Sequence variants of a designed minibinder

The target is a disease resistance R13L4/SHOC-2-like LRR domain-containing protein from Campylobacterales.

Target sequence: MSKKVIDLINKIGDGAIQKILNWADENKIPNLKWIEHDSYLKGGYFKGIPRDRDKLVKLTELNLLGYQLDSLPKEICDLRDITKLYLSGNKLSKLPIEIGKLINLQELYIPGNHLTHLPKEISSLTNLEVLSIQENQIFEIPKEIGNLSNLTILEVGRNQLTSLPKEIGKLTKLTRLTLWKNKLTKLPNEIVNLINLKELDFLYNKLELSQQDVIWLEKLLENNCEVSI

Starting binder sequence: MLFEKIEDKIAQEADNKDLPRMLNQLYSYKSRLDEIEEDPDEDKEYPLKFFDPNGDTYILRYSGSGELSLEYKKSEESQ

Predicted starting complex, target first:
Amino acid sequence: MSKKVIDLINKIGDGAIQKILNWADENKIPNLKWIEHDSYLKGGYFKGIPRDRDKLVKLTELNLLGYQLDSLPKEICDLRDITKLYLSGNKLSKLPIEIGKLINLQELYIPGNHLTHLPKEISSLTNLEVLSIQENQIFEIPKEIGNLSNLTILEVGRNQLTSLPKEIGKLTKLTRLTLWKNKLTKLPNEIVNLINLKELDFLYNKLELSQQDVIWLEKLLENNCEVSI
Amino acid sequence: MLFEKIEDKIAQEADNKDLPRMLNQLYSYKSRLDEIEEDPDEDKEYPLKFFDPNGDTYILRYSGSGELSLEYKKSEESQ
Repeated sequence: MSKKVIDLINKIGDGAIQKILNWADENKIPNLKWIEHDSYLKGGYFKGIPRDRDKLVKLTELNLLGYQLDSLPKEICDLRDITKLYLSGNKLSKLPIEIGKLINLQELYIPGNHLTHLPKEISSLTNLEVLSIQENQIFEIPKEIGNLSNLTILEVGRNQLTSLPKEIGKLTKLTRLTLWKNKLTKLPNEIVNLINLKELDFLYNKLELSQQDVIWLEKLLENNCEVSI
Repeated sequence: MLFEKIEDKIAQEADNKDLPRMLNQLYSYKSRLDEIEEDPDEDKEYPLKFFDPNGDTYILRYSGSGELSLEYKKSEESQ
């Protein structure tokens, strides 16, 4: 790839950076800072949005825990180096469809928001290993979830799911699947392809298990999977 | 409040590298913690698990009497 094309690809616009910084100020998101608890010599963690352009564009972990955010601007999705995105405890009702531009994302945490759906563009996040969306209001998991072939943890407990797409069976690397406190009545036949689970939780649903489901669960228990039903 | 007590316990005792994940994961338990706080059973323990992609786990145990403990478990060699 030519240097000129590389420079174009890597040039997040000054306008987009300014929009991120303006949004951060409007929402009282502090400059990137070390958050310490009062324990002696114990550590902490980084939280906030760096106002330094070079730090912002190179940011690999973005922690926006608990800023009462009602939206995420699409320009955040231009920060392509992000591998971990923490959005828990906000008031998000949707994710921008541009979320699919975060192709290096490995971990996405959105528990305790107001999401009603996931955009299908989440399927572009093929490096994603963790997706946690518990404690939202999600009605449906898009069938494109099956494209997340590196996913090892899928947490969708306490939502409004009435069904799962059959494509969940493509997520054969899953070791942890939580579906507790939804409105599920049946599992798709393809769920039996999830043979690597070490934790499965679908407590507080109204599931009618098929004979095939029972055989699958017995195999999981034989392989030391912790099953909560 | 129980949520904040648990938040403080995590912040005081977990490894720094795990704090962003665990504090975010805590919101997965918010409704469960609210239910416990409304009707605590003093004789019962309420384990909360904080998994990472490597299979390592922190287990936070809240007793209905108000005691908190945090235990780190590396991924098991027996698996």

Nothing here is measured: all structures and effects on binding are computed predictions.

The first variant is P20V/S28G, in the binder's second helix. Pro20 rests against target Tyr45 and Tyr86, and Ser28 hydrogen-bonds to target Gln134. The variant outperforms the starting design in silico and becomes the running best. Val20 keeps both tyrosines and adds target Asn63, Gly28 bonds to Gln134 through its backbone, and binder Arg32 now meets target Trp180. Removing proline may regularize the helix, and glycine may let it sit closer, but their contributions cannot be separated.

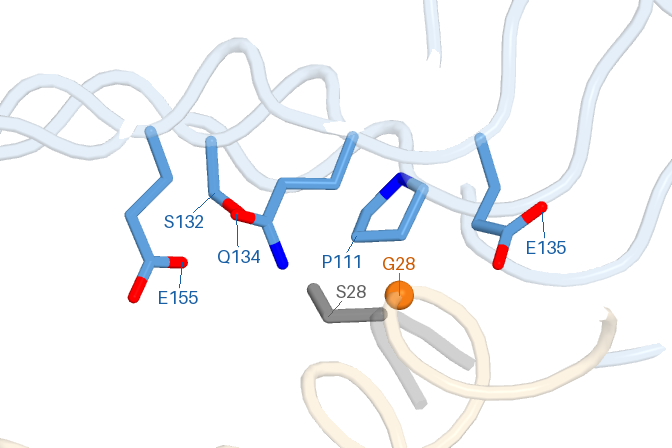
S28G near target Pro111, Gln134 and Glu135, with the old side chain gray, the new one orange and target residues blue. Throughout, dashed lines are the polar contacts of just the one model drawn; the text goes by what most predictions agree on, which may be fewer bonds.

In Y27E/R32Y/Y72L, binder Tyr27 starts against target Leu65, Ser88, Gly89 and Pro111, Arg32 against target Trp180, and Tyr72 without a lasting target contact. The combination is predicted to strengthen binding, and all three changes join the running best. Glu27 and Tyr32 inherit their predecessors' partners, and Leu72 makes no lasting contact either. Binder Tyr29 also reaches Trp180, and Lys49 and Phe51 gain contacts, although some polar links along the helix disappear. Aromatic packing around the tryptophan is a plausible source of the gain.

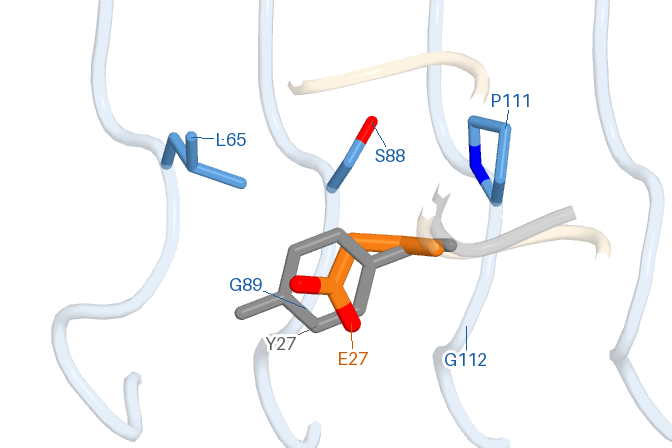
Y27E beside target Leu65, Ser88, Gly89 and Pro111.

D8G/A14Y/G28A alters three lightly engaged binder residues: Asp8 grazes target His37 and Ser39, Ala14 grazes target Lys42, and Gly28 lies by target Pro111, Gln134 and Glu135. It underperforms the running best by a wide margin in silico. No reliable binding mode emerges. Position 28 may have little room, though a glycine in the first helix or a bulky loop residue could also be responsible.

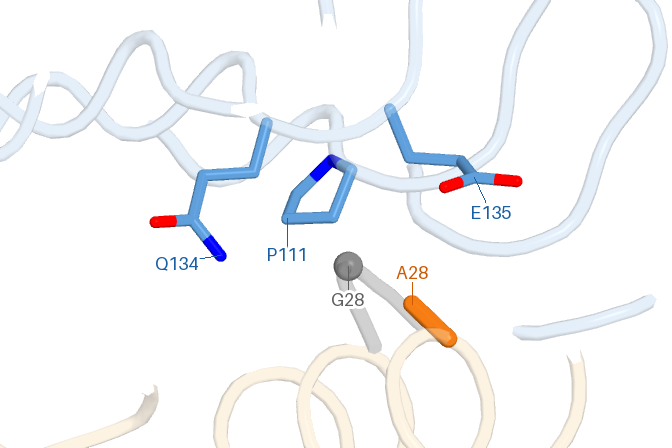
G28A overlaid on the earlier design's pose, with target Pro111, Gln134 and Glu135.

A11I/K49V replaces binder Ala11, which touches target His37, and Lys49, which forms salt bridges with target Glu199 and Glu226. Binding is predicted to weaken sharply. Ile11 keeps His37, but Val49 touches target Arg176 instead, the binder shifts, and its Phe51 loses target Thr178 and Glu199. The disturbed packing of the first strand may matter more than the lost charge.

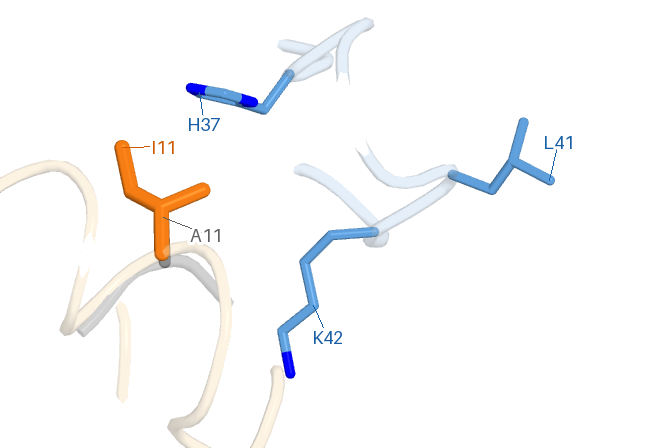
A11I with target His37, Leu41 and Lys42.

E27K/E35I removes two acidic binder residues: Glu27, on the target's Leu65 and Pro111 patch, and Glu35, paired with target Arg158. In silico it falls far short of the running best, and the complex cannot be modelled with confidence. Isoleucine cannot form the salt bridge, and lysine may suit the patch poorly, but neither explanation is tested alone.

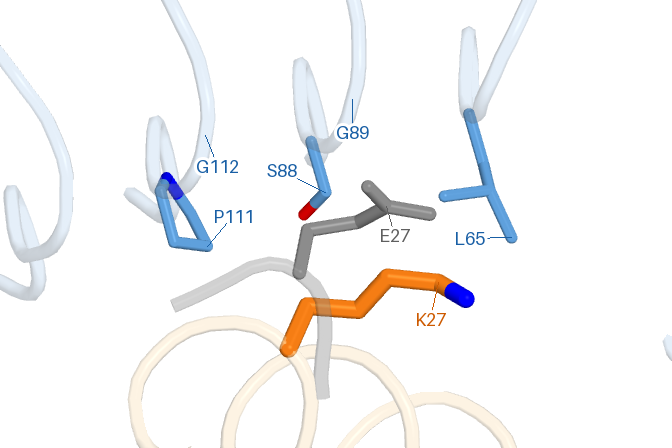
E27K with target Leu65, Ser88, Gly89 and Pro111.

In N16L/F51M, the outgoing binder residues are Asn16, against target Gly43, and Phe51, against target Ile153, Glu155, Arg176, Thr178 and Glu199. The pair is predicted to weaken binding greatly, leaving no dependable docked structure. Flexible methionine probably covers this broad patch less well than a flat ring, although Leu16 may contribute.

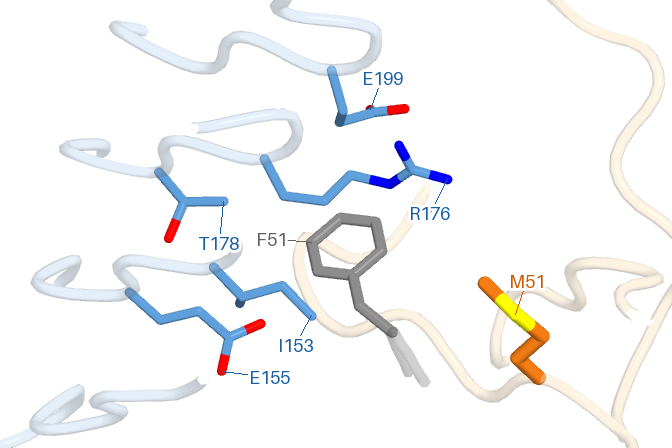
F51M overlaid on the earlier design's pose, with target Ile153, Arg176, Thr178 and Glu199.

R21Y/Y29G/K49R changes binder Arg21, on target Tyr109; Tyr29, on target Trp180; and Lys49, between target Glu199 and Glu226. It heavily underperforms the running best in silico, and its placement on the target is uncertain. Arginine preserves the charge at 49, so likelier causes are the loss of Arg21 or the glycine at 29, which removes a ring and can loosen a helix.

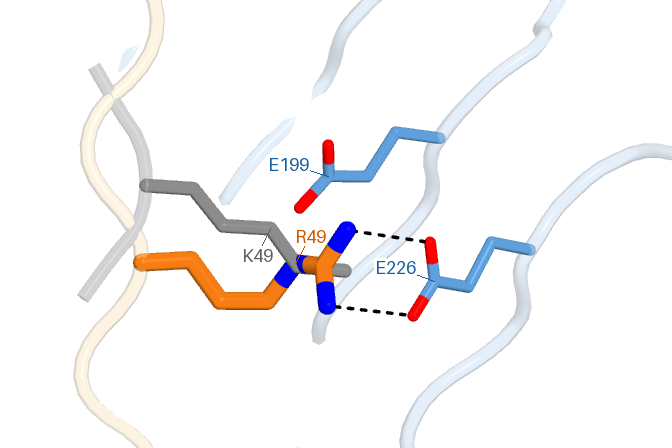
K49R with target Glu199 and Glu226.

A11L/Y32F/K49L exchanges the binder residues that touch target His37 (Ala11), Trp180 (Tyr32), and Glu199 and Glu226 (Lys49). Predicted binding is essentially unchanged, and the running best stays. Leu11 extends to target Tyr45, Phe32 holds Trp180, and Leu49 lies against Glu199. The tyrosine hydroxyl and the lysine's salt bridges thus seem dispensable here, although gains may be offsetting losses.

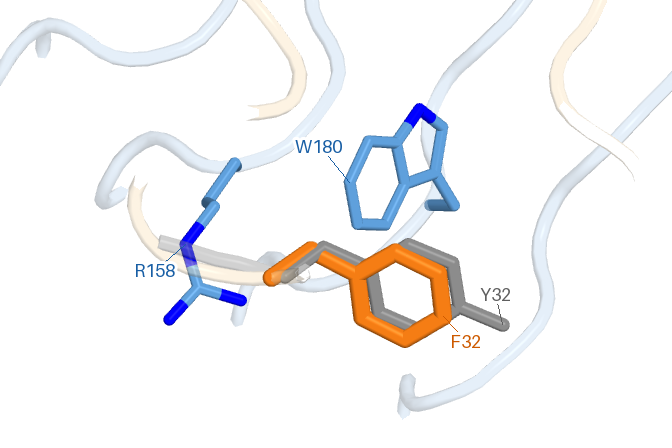
Y32F with target Arg158 and Trp180.

N16S/L23F acts on binder Asn16, next to target Gly43, and Leu23, on target Tyr45. It performs on a par with the running best in silico and is not kept. Ser16 only brushes the target loop, while Phe23 retains Tyr45 and adds target His37. Position 23 apparently has room for a larger hydrophobic group, with no net benefit in this pairing.

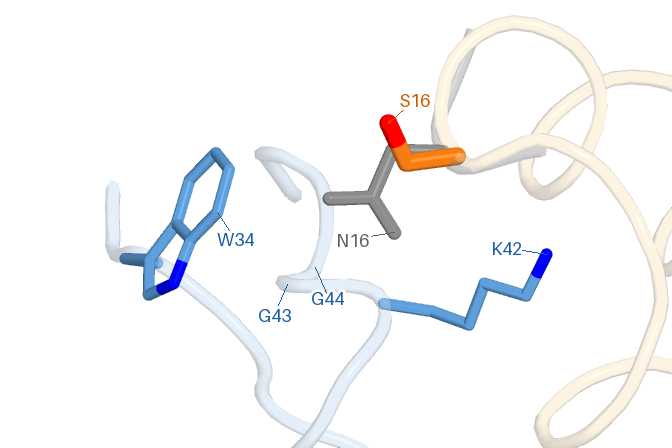
N16S with target Trp34, Lys42, Gly43 and Gly44.

In A11K/A14T/K49L, binder Ala11 begins on target His37, Ala14 at the edge of target Lys42, and Lys49 paired with target Glu199 and Glu226. The model predicts much weaker binding. Lys11 keeps His37, but Thr14 and Leu49 hardly engage the target. Binder Asn24 loses its hydrogen bond to the backbone of target Ser88, and Phe51 loses target Glu155 and Thr178. Because Leu49 is tolerated alongside A11L/Y32F, suspicion falls on Lys11 or Thr14.

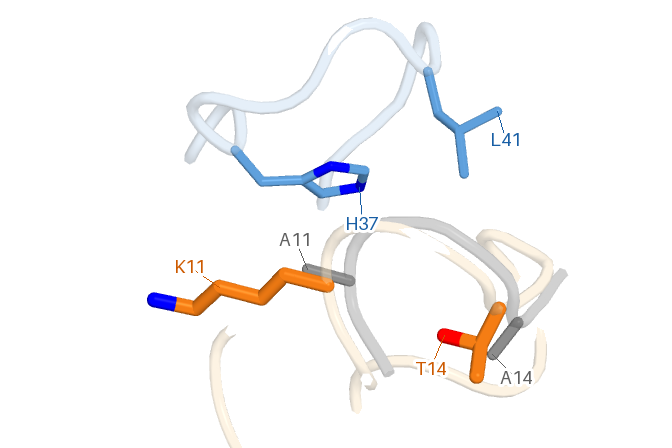
A11K and A14T with target His37 and Leu41.

R21I/S31N replaces binder Arg21, lying on target Tyr109, and Ser31, hydrogen-bonded to target Glu135. This variant markedly underperforms the running best in silico. Both new residues keep those partners, yet binder Val20 loses target Asn63 and Asn24 loses its bond to the target's Ser88 backbone. Either change may be unseating the helix slightly.

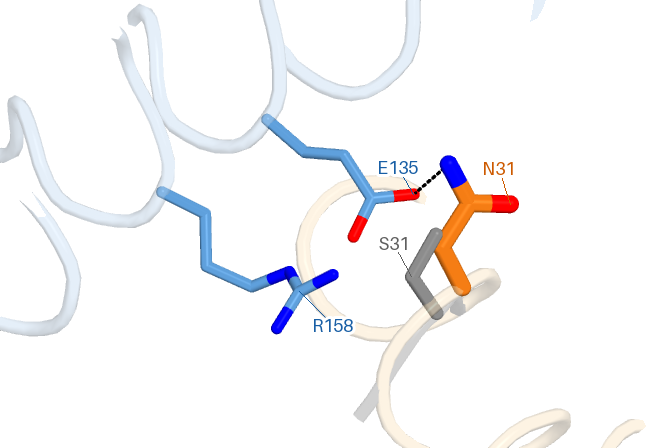
S31N with target Glu135 and Arg158.

V20F/R21Y/Y32F concerns binder Val20, on target Tyr45, Asn63 and Tyr86; Arg21, on target Tyr109; and Tyr32, on target Trp180. Binding is predicted to weaken substantially. The new rings retain these partners, and Tyr21 adds hydrogen bonds to target Lys84 and Glu107. However, binder Asn24 loses target Leu65 and the Ser88 backbone bond, and binder Gln25 leaves Tyr109. Since Phe32 is tolerated elsewhere, the rings at 20 and 21 may be displacing their neighbors.

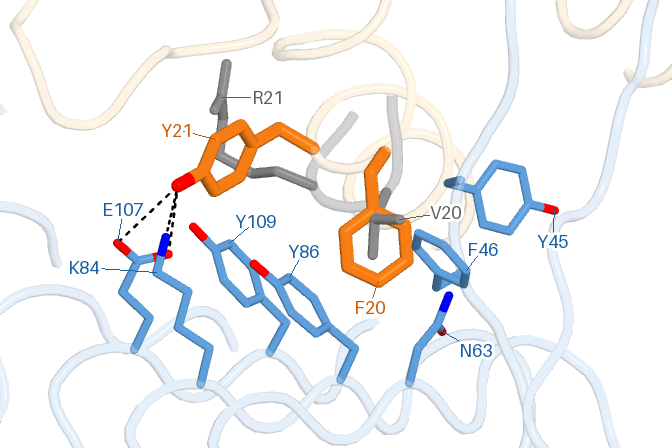
V20F and R21Y with target Tyr45, Asn63, Lys84, Tyr86, Glu107 and Tyr109.

Q12I/A14I/F51G changes binder Gln12, against target Ser39; Ala14, near target Lys42; and Phe51, on the patch around target Ile153 and Arg176. It underperforms severely in silico, with no trustworthy arrangement of the complex. Glycine leaves that patch uncovered and may destabilize the strand, though the isoleucines could share the cost.

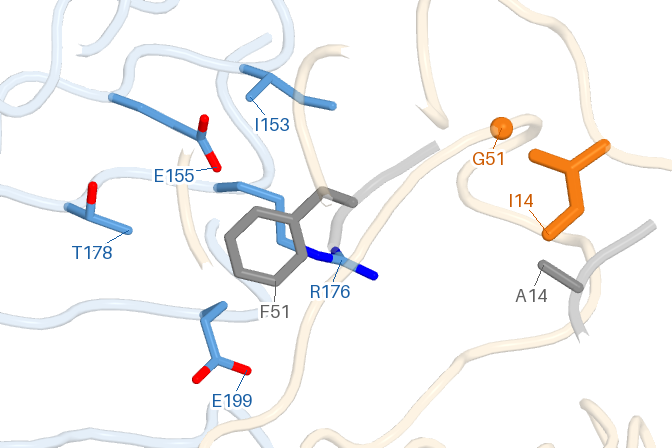
F51G and A14I overlaid on the earlier design's pose, with target Ile153, Arg176, Thr178 and Glu199.

Y32R/F51Y swaps two binder rings, Tyr32 on target Trp180 and Phe51 on the target's Ile153 patch. It is predicted to weaken binding relative to the running best. Arg32 still touches Trp180, while Tyr51 hydrogen-bonds to target Glu199 but gives up target Glu155 and Thr178. The hydroxyl may draw the ring out of place, and the return to arginine may undo part of an earlier gain.

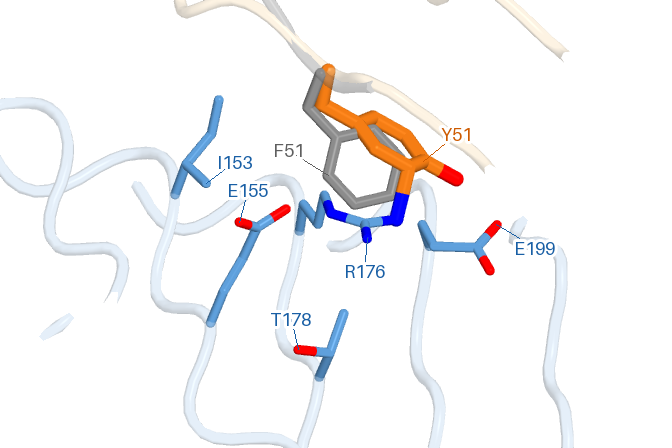
F51Y with target Ile153, Glu155, Arg176, Thr178 and Glu199.

D8A/E27Q neutralizes binder Asp8, which skims target His37 and Ser39, and Glu27, on the target's Leu65 and Pro111 patch. The variant roughly matches the running best in silico and is not adopted. Ala8 remains peripheral, and Gln27 makes the same contacts as glutamate, suggesting that position 27 does not need a negative charge.

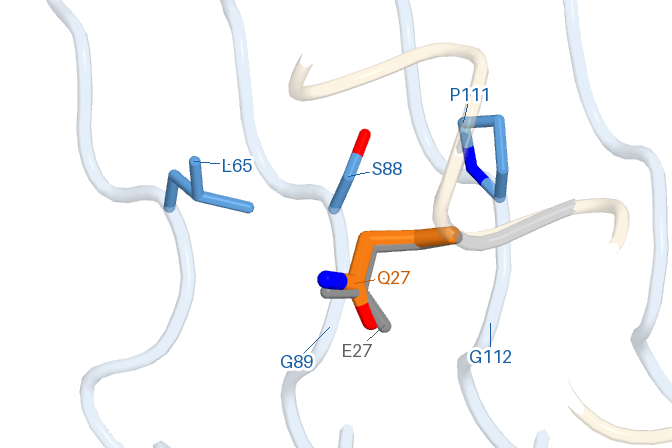
E27Q with target Leu65, Ser88, Gly89 and Pro111.

In Q12E/R21A/E27Q, binder Gln12 starts on target Ser39, Arg21 on target Tyr109, and Glu27 on the target's Leu65 and Pro111 patch. Predicted binding is far weaker than for the running best. Glu12 leaves Ser39, while Ala21 and Gln27 keep their partners. Binder Leu19, Val20 and Phe51 lose target Tyr45, Asn63 and Thr178, respectively. As Gln27 is tolerated with D8A, the changes at 12 and 21 are the likelier causes.

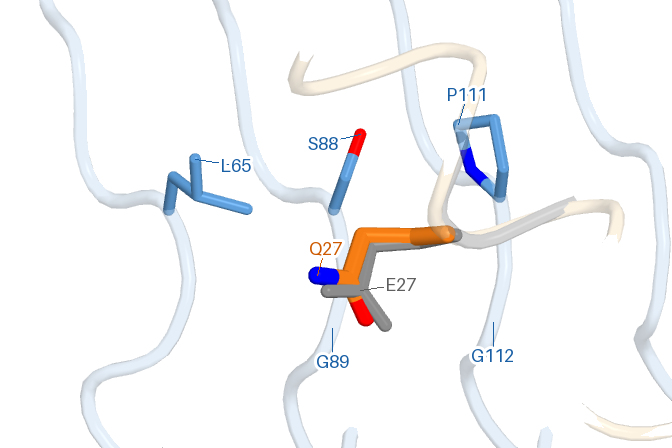
E27Q with target Leu65, Ser88, Pro111 and Gly112.

The best design overall carries P20V/Y27E/S28G/R32Y/Y72L. It far outperforms the starting design in silico, and its interface is predicted with confidence.

Final binder sequence: MLFEKIEDKIAQEADNKDLVRMLNQLEGYKSYLDEIEEDPDEDKEYPLKFFDPNGDTYILRYSGSGELSLELKKSEESQ

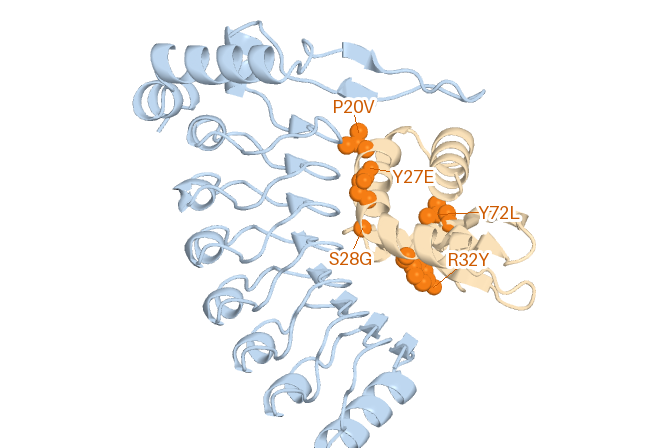
The final complex, with the target pale blue, the binder pale orange and side chains that differ from the start as orange spheres.

The predictions favor a binder whose second helix lies closely along the target. Hydrophobic residues at binder positions 19, 20 and 23 cover target Tyr45, with valine favored at 20 and leucine or phenylalanine accepted at 23. Binder Asn24 hydrogen-bonds to target Ser88, and Ser31 to target Glu135. Glutamate or glutamine suits position 27, glycine is favored at 28, and rings at 29 and 32 meet target Trp180. On the binder's first strand, phenylalanine is preferred at 51 for the patch around target Ile153 and Arg176, whereas the salt bridges of Lys49 appear negotiable.

The predictions argue against replacing binder Arg21 or Phe51, enlarging Ala14, or disturbing the bond from Asn24 to the target's Ser88 backbone. Every variant that does so underperforms in silico, although each carries several changes, so these remain inferences. Added contacts bring no predicted benefit when they come at the expense of this central packing.